Review of a nanobody designed against a Flavobacterium DUF2007 protein

The starting design is a 126-residue nanobody that lays all three of its CDR loops against a mostly helical face of its target, a DUF2007 domain-containing protein from Flavobacterium. All structures and binding effects here are computed rather than measured, and may be mistaken.

Target sequence: MGLMKVFSGDEILAIALKTKLEEAGIETLMRNNNQSAIVLGTGGSIAVEIFIDESKYGKADPIITDFKMNL

Starting design: EVQLVESGGGLVQAGDSLRLSCTASGRTSGIFAVAWFRQAPGKEREFVSVILVRFGTGDYADSVRGRFSISADSAKNTVYLQMNSLKPEDTAVYYCAVVLNPDNLGRLLRGNPDHWGQGTQVTVSS

Backbone model:
């Protein structure tokens, strides 16, 4: 029924995972934490989060696992 | 099948700017990401910058962040690396590299792309 976070990290990695999930028909919500990054420090990465519908986790889990193993 | 040609290198002085180009030919519609690497004499090839060409989103090695900027012109199948405030330590052969699949982004970042270009020399004198 609700959303679950499946990724948090660099924006380019988040976009690649989002692309793979959406190719499999899984809708994603991507949230940029620019406000948090500004508070925490300068330069470098923007922390980006990917959320999916928790009902889709069974389908998403192997995709996410394989993506993370190839990093 | 995909060929990459770098250009724009040269000899410049510290503090100068250069813009490198990476032009792709062949089956370019499948390119997911383009990265720049560089290799100084006696050192291993190291990551410089990457762009996800369909999204325009890029990232940078810490050593160049704030000085280098990556961009793409899809109409010309070309990715640019704008290098400002150049330092002698930026002296290297610069290579562009590509991957065709999001699954391969990690490989690209580790220097194991689907395709490499031939390289262009950048020399920064003090």
């Amino acid at each position: 029924m609700g959303l679950m976070k499946v990724f948090s990290g660099d924006e380019i990695l988040a976009i690649a995972l989002k692309t793979k999930l959406e190719e499999a028909g899984i809708e994603t919500l991507m949230r940029n934490n620019n406000q948090s990054a500004i508070v925490l420090g300068t330069g470098g990465s923007i922390a980006v989060e990917i959320f999916i519908d928790e009902s889709k986790y069974g389908k998403a889990d192997p995709i996410i696992t394989d993506f993370k193993m190839n990093l | 099948e995909v060929q990459l040609v770098e250009s724009g290198g040269g000899l410049v002085q510290a503090g100068d700017s250069l813009r490198l180009s990476c032009t792709a030919s062949g089956r370019t519609s499948g390119i997911f990401a383009v990265a720049w690497f560089r290799q100084a004499p006696g050192k291993e090839r190291e990551f410089v910058s990457v762009i996800l060409v369909r999204f325009g989103t890029g990232d940078y090695a810490d050593s160049v962040r704030g000085r280098f900027s990556i961009s793409a012109d899809s109409a010309k199948n070309t990715v640019y690396l704008q290098m400002n405030s150049l330092k002698p330590e930026d002296t290297a052969v610069y290579y562009c590299a590509v991957v065709l699949n999001p699954d391969n982004l990690g490989r690209l970042l580790r220097g194991n792309p689907d395709h490499w270009g031939q390289g262009t020399q950048v020399t920064v004198s003090s």

Numbering is sequential along each chain, with no antibody scheme. From the binder's CDR2, Leu52, Phe55, Thr57 and Asp59 gather around target Glu11, Ile12 and Ile15. Phe32 of CDR1 meets target Ala16. In CDR3, Pro102, Asp103 and Leu105 cover the target helix from Ile12 to Lys20, and Arg110 hydrogen-bonds to the backbone of target Asn70 and Leu71. Each mutant is built on, and compared with, the best design so far, called the baseline.

The first mutant has glutamate in place of Asp103, which rests against target Lys20 and forms a salt bridge with it. The change seems to help predicted binding, and this mutant becomes the baseline. Glu103 makes the same contacts, so they do not explain the gain, though the shorter aspartate may hold its charge less comfortably here.

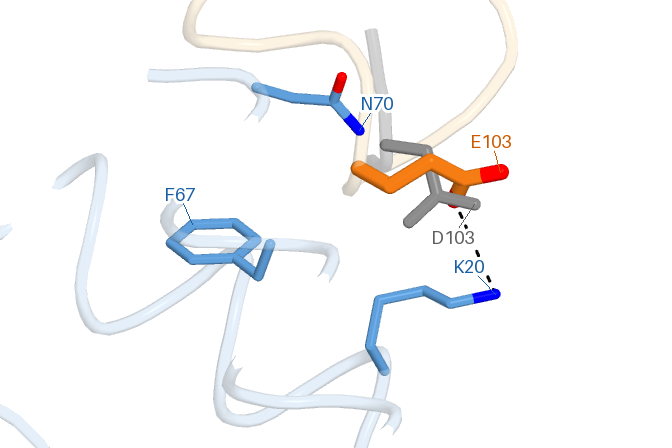
Glutamate (orange) in place of binder Asp103 (gray), with target Lys20, Phe67 and Asn70 in blue. The close-ups each come from a single predicted structure, whose polar contacts are dashed; the text counts only contacts that most of the models share.

Next comes proline in place of Phe55, a CDR2 residue lying against target Ile15. Predicted binding deteriorates, and Phe55 stays. Proline still touches Ile15, so the cost may come from its smaller surface or its constraint on the loop backbone.

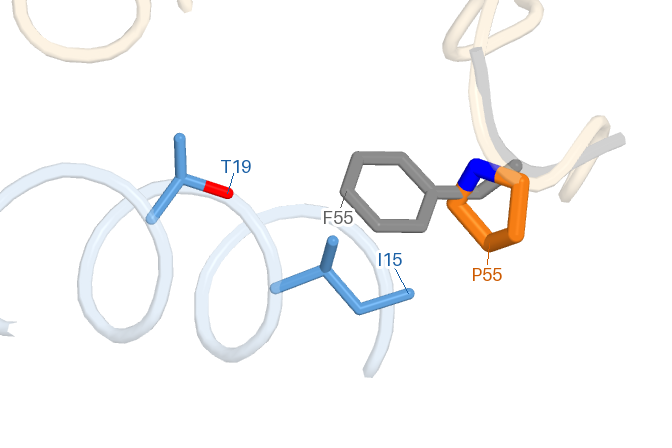
Proline in place of binder Phe55, with target Ile15 and Thr19.

A double mutant puts proline in place of Thr57, which touches target Glu11 and Ile15, and alanine in place of Pro102, which sits on target Ala16, Thr19 and Lys20. If both are applied, binding is expected to go down sharply, so neither is kept. The mutant cannot be placed reliably on the target. Adding one proline and removing another could disturb both loops, but the effects cannot be separated.

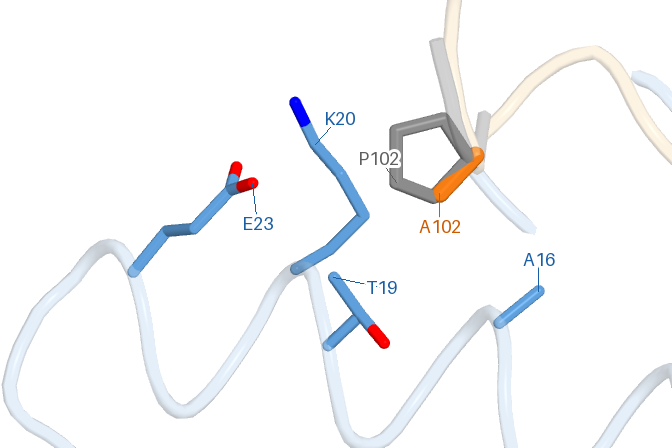
Alanine in place of binder Pro102, with target Ala16, Thr19, Lys20 and Glu23.

Isoleucine in place of Leu105 reshapes a CDR3 side chain that touches target Ile12, Leu13 and Ala16. This raises computed affinity and is carried forward. Ile105 keeps those partners and also reaches target Phe67. Elsewhere, binder Phe32 gains target Thr19, and binder Val50 meets target Ile12 as binder Leu109 leaves it. Branching closer to the backbone probably fits this hydrophobic patch between the target's helices better.

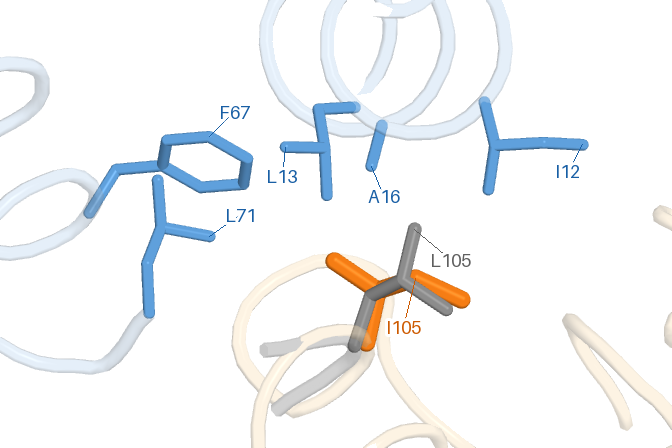
Isoleucine in place of binder Leu105, with target Ile12, Leu13, Ala16, Phe67 and Leu71.

Asparagine in place of Val99 comes together with arginine in place of Asn104, at CDR3 positions with no lasting target contact. The pair seems to hurt predicted binding and is dropped. Neither new residue engages the target, which suggests an indirect cost, perhaps to the loop's shape.

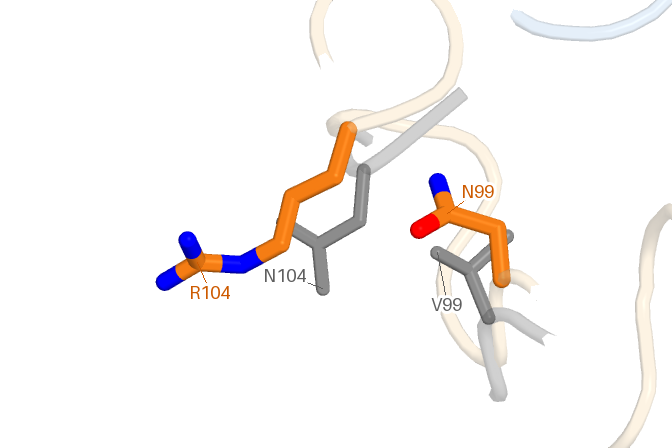
Asparagine in place of binder Val99 and arginine in place of Asn104, with no target residue close enough to draw.

Another mutant has alanine in place of Glu103, the salt-bridge partner of target Lys20, and phenylalanine in place of Leu108, which has no regular contact with the target. Modelled binding improves, and both substitutions enter the baseline. Ala103 still touches Lys20 without the salt bridge, and binder Asn101 now hydrogen-bonds to that lysine. Phe108 finds no steady partner. Neither substitution can be credited alone, but the salt bridge appears dispensable, perhaps because exposed charges are already well satisfied by water.

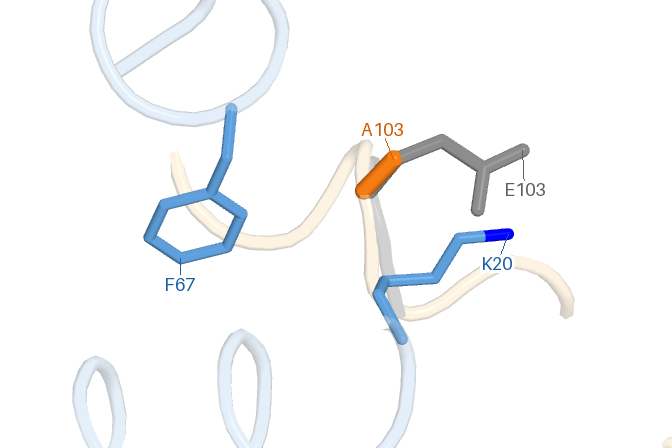
Alanine in place of binder Glu103, with target Lys20 and Phe67.

Isoleucine in place of Leu52 alters a CDR2 side chain set against target Ile12 and Ile15. With it, binding is predicted to stay about flat, and Leu52 remains. Isoleucine touches the same residues, suggesting that either branching pattern serves at this size.

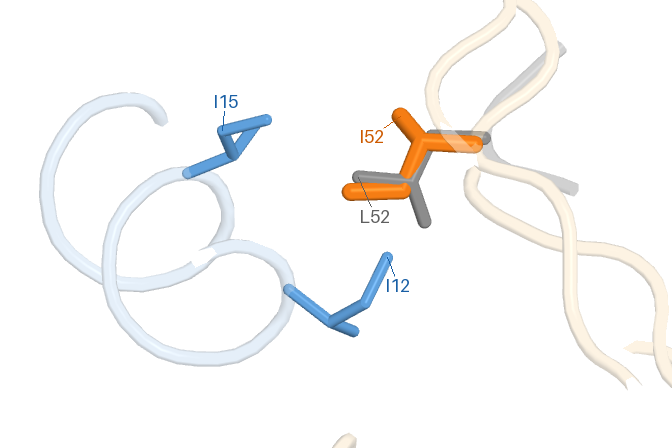
Isoleucine in place of binder Leu52, with target Ile12 and Ile15.

Alanine in place of Gly106 adds a methyl group where CDR3 only grazes target Asn70 and Leu71. It leaves computed affinity essentially unchanged and is not adopted. Ala106 rests on Leu71, but binder Arg110 loses its hydrogen bond to that residue's backbone. The gain and the loss may cancel.

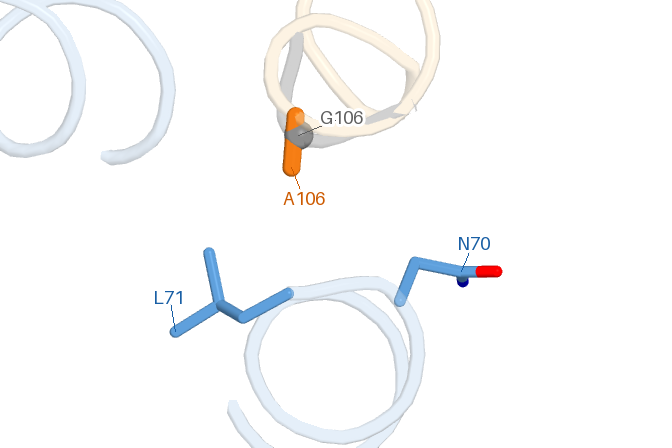
Alanine in place of binder Gly106, with target Asn70 and Leu71.

The next substitution is phenylalanine in place of Asn101, which hydrogen-bonds to target Lys20. In the prediction the change seems to hurt, so Asn101 stays. Phe101 makes no consistent target contact. The likely cost is the lost bond, since a phenyl ring has no oxygen to offer the lysine's amino group.

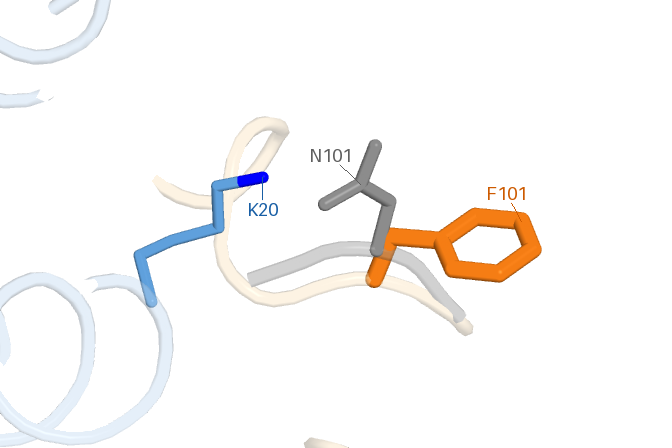
Phenylalanine in place of binder Asn101, with target Lys20.

Serine in place of Gly30 in CDR1 is paired with arginine in place of Asn112 in CDR3. Neither original residue holds a contact with the target. Predicted binding remains comparable, and the baseline stands. The new side chains do not engage the target either, which probably explains the lack of effect.

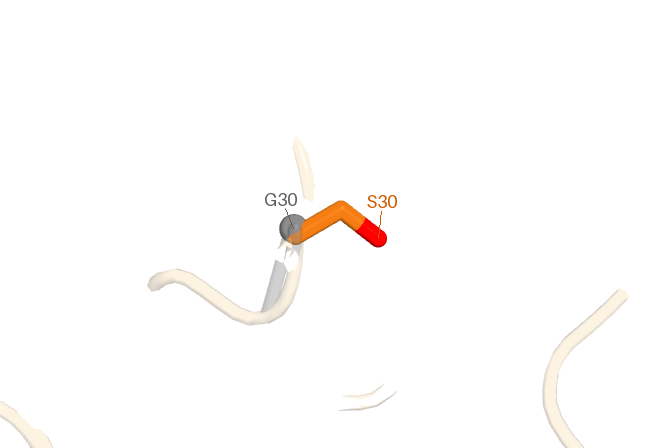
Serine in place of binder Gly30, with no target residue near enough to show.

Threonine in place of Phe32 changes the CDR1 residue that now lies across target Ile15, Ala16 and Thr19. If it is applied, expected binding falls steeply, so Phe32 is retained. Thr32 has no stable hold on the target, although a backbone hydrogen bond appears between binder Arg107 and target Asn70. A small, partly polar side chain presumably cannot cover the helix surface that the ring spans.

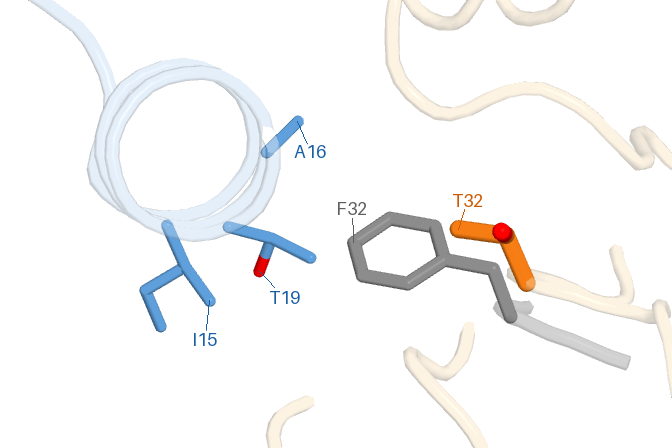
Threonine in place of binder Phe32, with target Ile15, Ala16 and Thr19.

Phenylalanine in place of Pro102 returns to the CDR3 position on target Ala16, Thr19 and Lys20. It greatly lowers predicted affinity and is discarded. No dependable binding arrangement emerges, so there are no contacts to read. Both mutants lacking this proline fare badly, which suggests that its compact ring and fixed backbone matter, though the alanine mutant also carries another substitution.

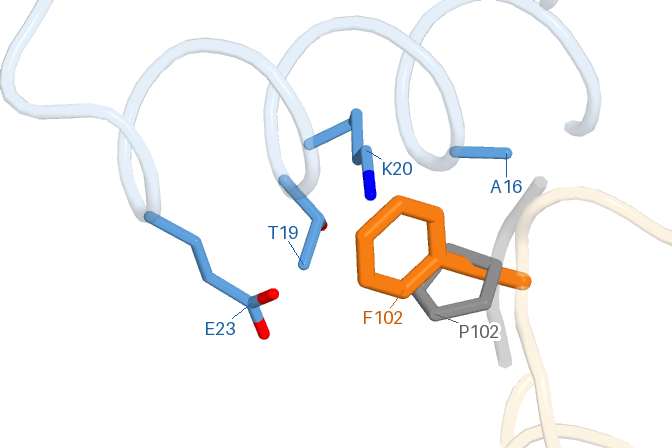
Phenylalanine in place of binder Pro102, with target Ala16, Thr19, Lys20 and Glu23.

Glutamate in place of Asp59 is combined with tyrosine in place of Gly106. Binder Asp59 touches target Ile12 and lies near the like charge of target Asp10, while Gly106 skims target Asn70 and Leu71. Computed binding deteriorates, and the pair is set aside. Glu59 only brushes target Ile12 and Gly41. Tyr106 rests on Leu71, but binder Arg110 loses its bond there and binder Ile105 loses target Leu13. Either substitution could be loosening the fit. The Arg110 bond disappears with both replacements of Gly106, hinting that a side chain there interferes with it.

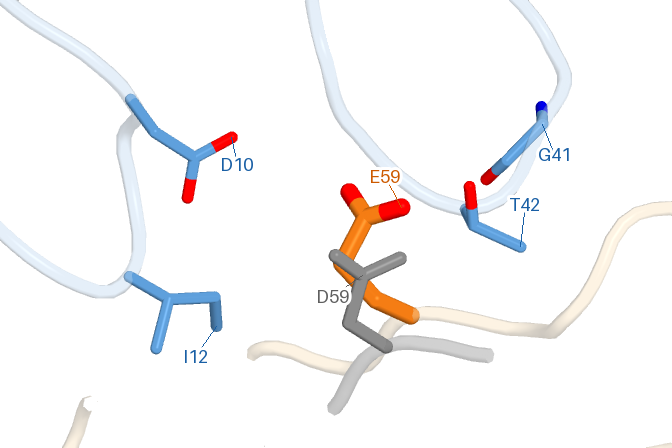
Glutamate in place of binder Asp59, with target Asp10, Ile12, Gly41 and Thr42.

Tyrosine in place of Asp59, on its own, puts a neutral ring at the position beside target Asp10 and Ile12. This seems to hurt modelled binding, and Asp59 stays. Tyr59 touches target Glu11 and Ile12 and hydrogen-bonds to Glu11. Binder Arg54 gains a salt bridge to target Glu23, and binder Leu109 returns to Ile12. However, binder Val50 loses Ile12, and binder Thr57 loses target Glu11 and Ile15. The larger residue may displace its neighbours at a cost that outweighs the new bonds and any relief of charge repulsion.

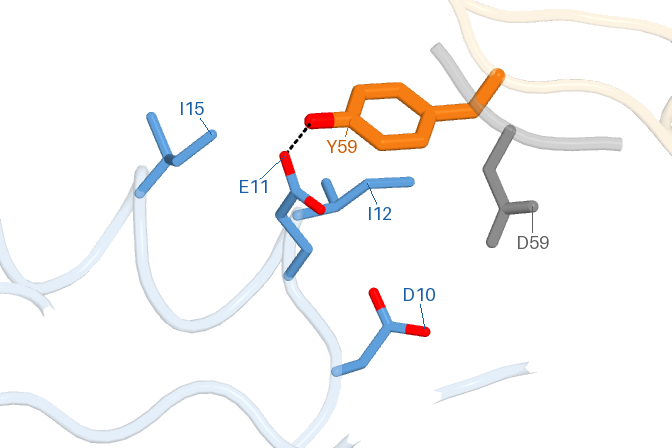
Tyrosine in place of binder Asp59, with target Asp10, Glu11, Ile12 and Ile15.

Leucine in place of Arg107 alters a CDR3 residue in only glancing contact with target Asn70. Predicted binding deteriorates severely, and Arg107 is kept. The binder takes a different position on the target, with Leu107 making no lasting contact. So faint an original contact does not explain the loss; the arginine may instead support the loop's conformation.

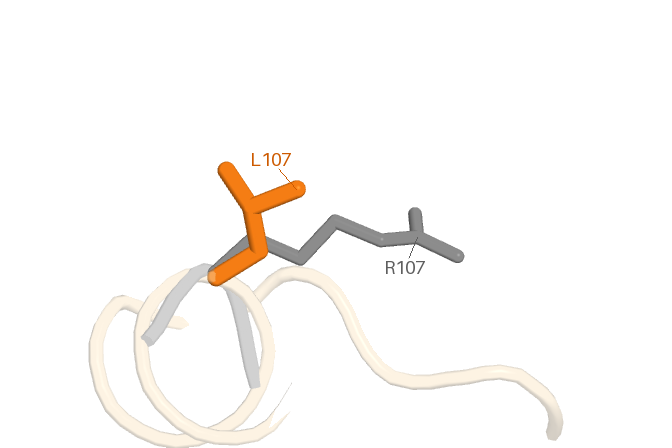
Leucine in place of binder Arg107, with the old binder overlaid on the new pose and no target residue close enough to draw.

Phenylalanine in place of Leu52 revisits the contact with target Ile12 and Ile15. With this substitution, binding is expected to go far down, and the baseline holds. The ring touches both isoleucines, and binder Leu109 gains Ile12 while binder Thr57 loses target Glu11. These modest shifts hardly account for the drop. Since isoleucine is tolerated here, the ring's bulk or shape is the likely cause.

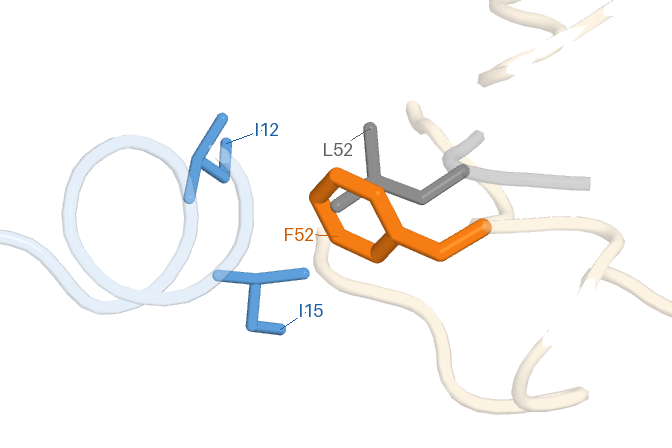
Phenylalanine in place of binder Leu52, with target Ile12 and Ile15.

Histidine in place of Phe55 makes the ring against target Ile15 more polar. It keeps computed affinity about the same, and Phe55 is retained. His55 maintains the contact. Taken with the proline result, this suggests that a flat ring, or simply an unconstrained backbone, is enough.

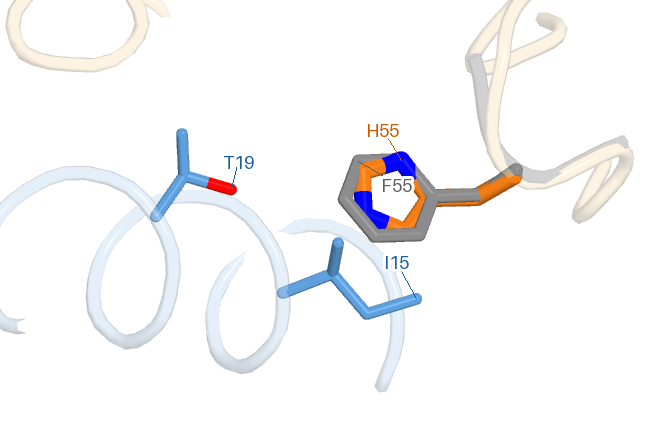
Histidine in place of binder Phe55, with target Ile15 and Thr19.

Proline in place of Val53 changes a CDR2 residue with no persistent target contact. It seems to do nothing appreciable to predicted binding and is not carried forward. Pro53 also stays clear of the target, while contact with target Ile12 passes from binder Asp59 to binder Thr57. The loop apparently accommodates proline here more easily than at position 55.

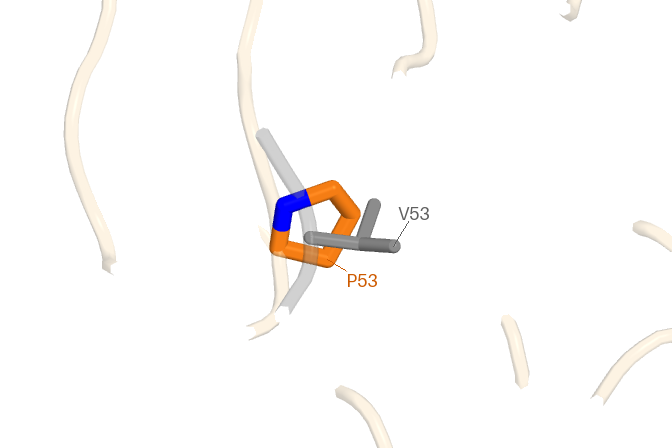
Proline in place of binder Val53, with no target residue within drawing range.

The best design overall has alanine in place of Asp103, isoleucine in place of Leu105 and phenylalanine in place of Leu108. It is predicted to bind far better than the starting design, and its interface is modelled with confidence.

Final design: EVQLVESGGGLVQAGDSLRLSCTASGRTSGIFAVAWFRQAPGKEREFVSVILVRFGTGDYADSVRGRFSISADSAKNTVYLQMNSLKPEDTAVYYCAVVLNPANIGRFLRGNPDHWGQGTQVTVSS

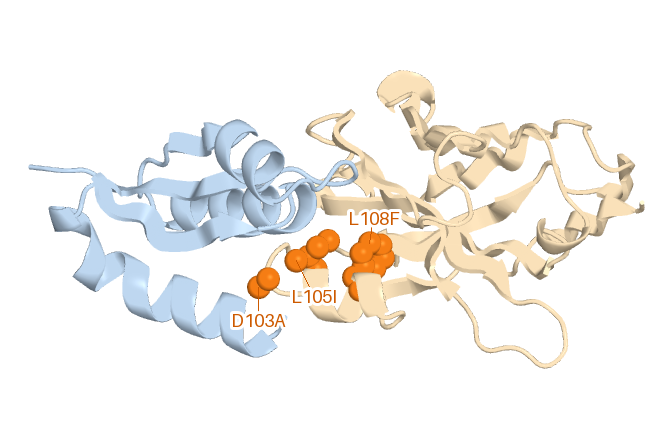
The final complex, with the target pale blue, the binder pale orange and the side chains that differ from the start as orange spheres.

Against this target, the predictions favor closely fitted hydrophobic cover of Ile12, Leu13, Ile15, Ala16 and Thr19, extending to Phe67. On the binder, that means a broad aromatic side chain at 32, leucine or isoleucine at 52, phenylalanine or histidine at 55, proline at 102 and isoleucine at 105. At the polar margins, they favor a hydrogen-bond acceptor such as binder Asn101 for target Lys20, and the best design keeps binder Arg110 on the backbone of target Leu71. Binder position 103 needs no acid, at least alongside Phe108.

The predictions argue against shrinking binder Phe32, adding bulk at 52, 59 or 102, or putting proline at 55, and proline at 57 remains suspect. They also favor keeping binder Asp59 despite the neighbouring like charge, and Arg107 despite how little of the target it touches.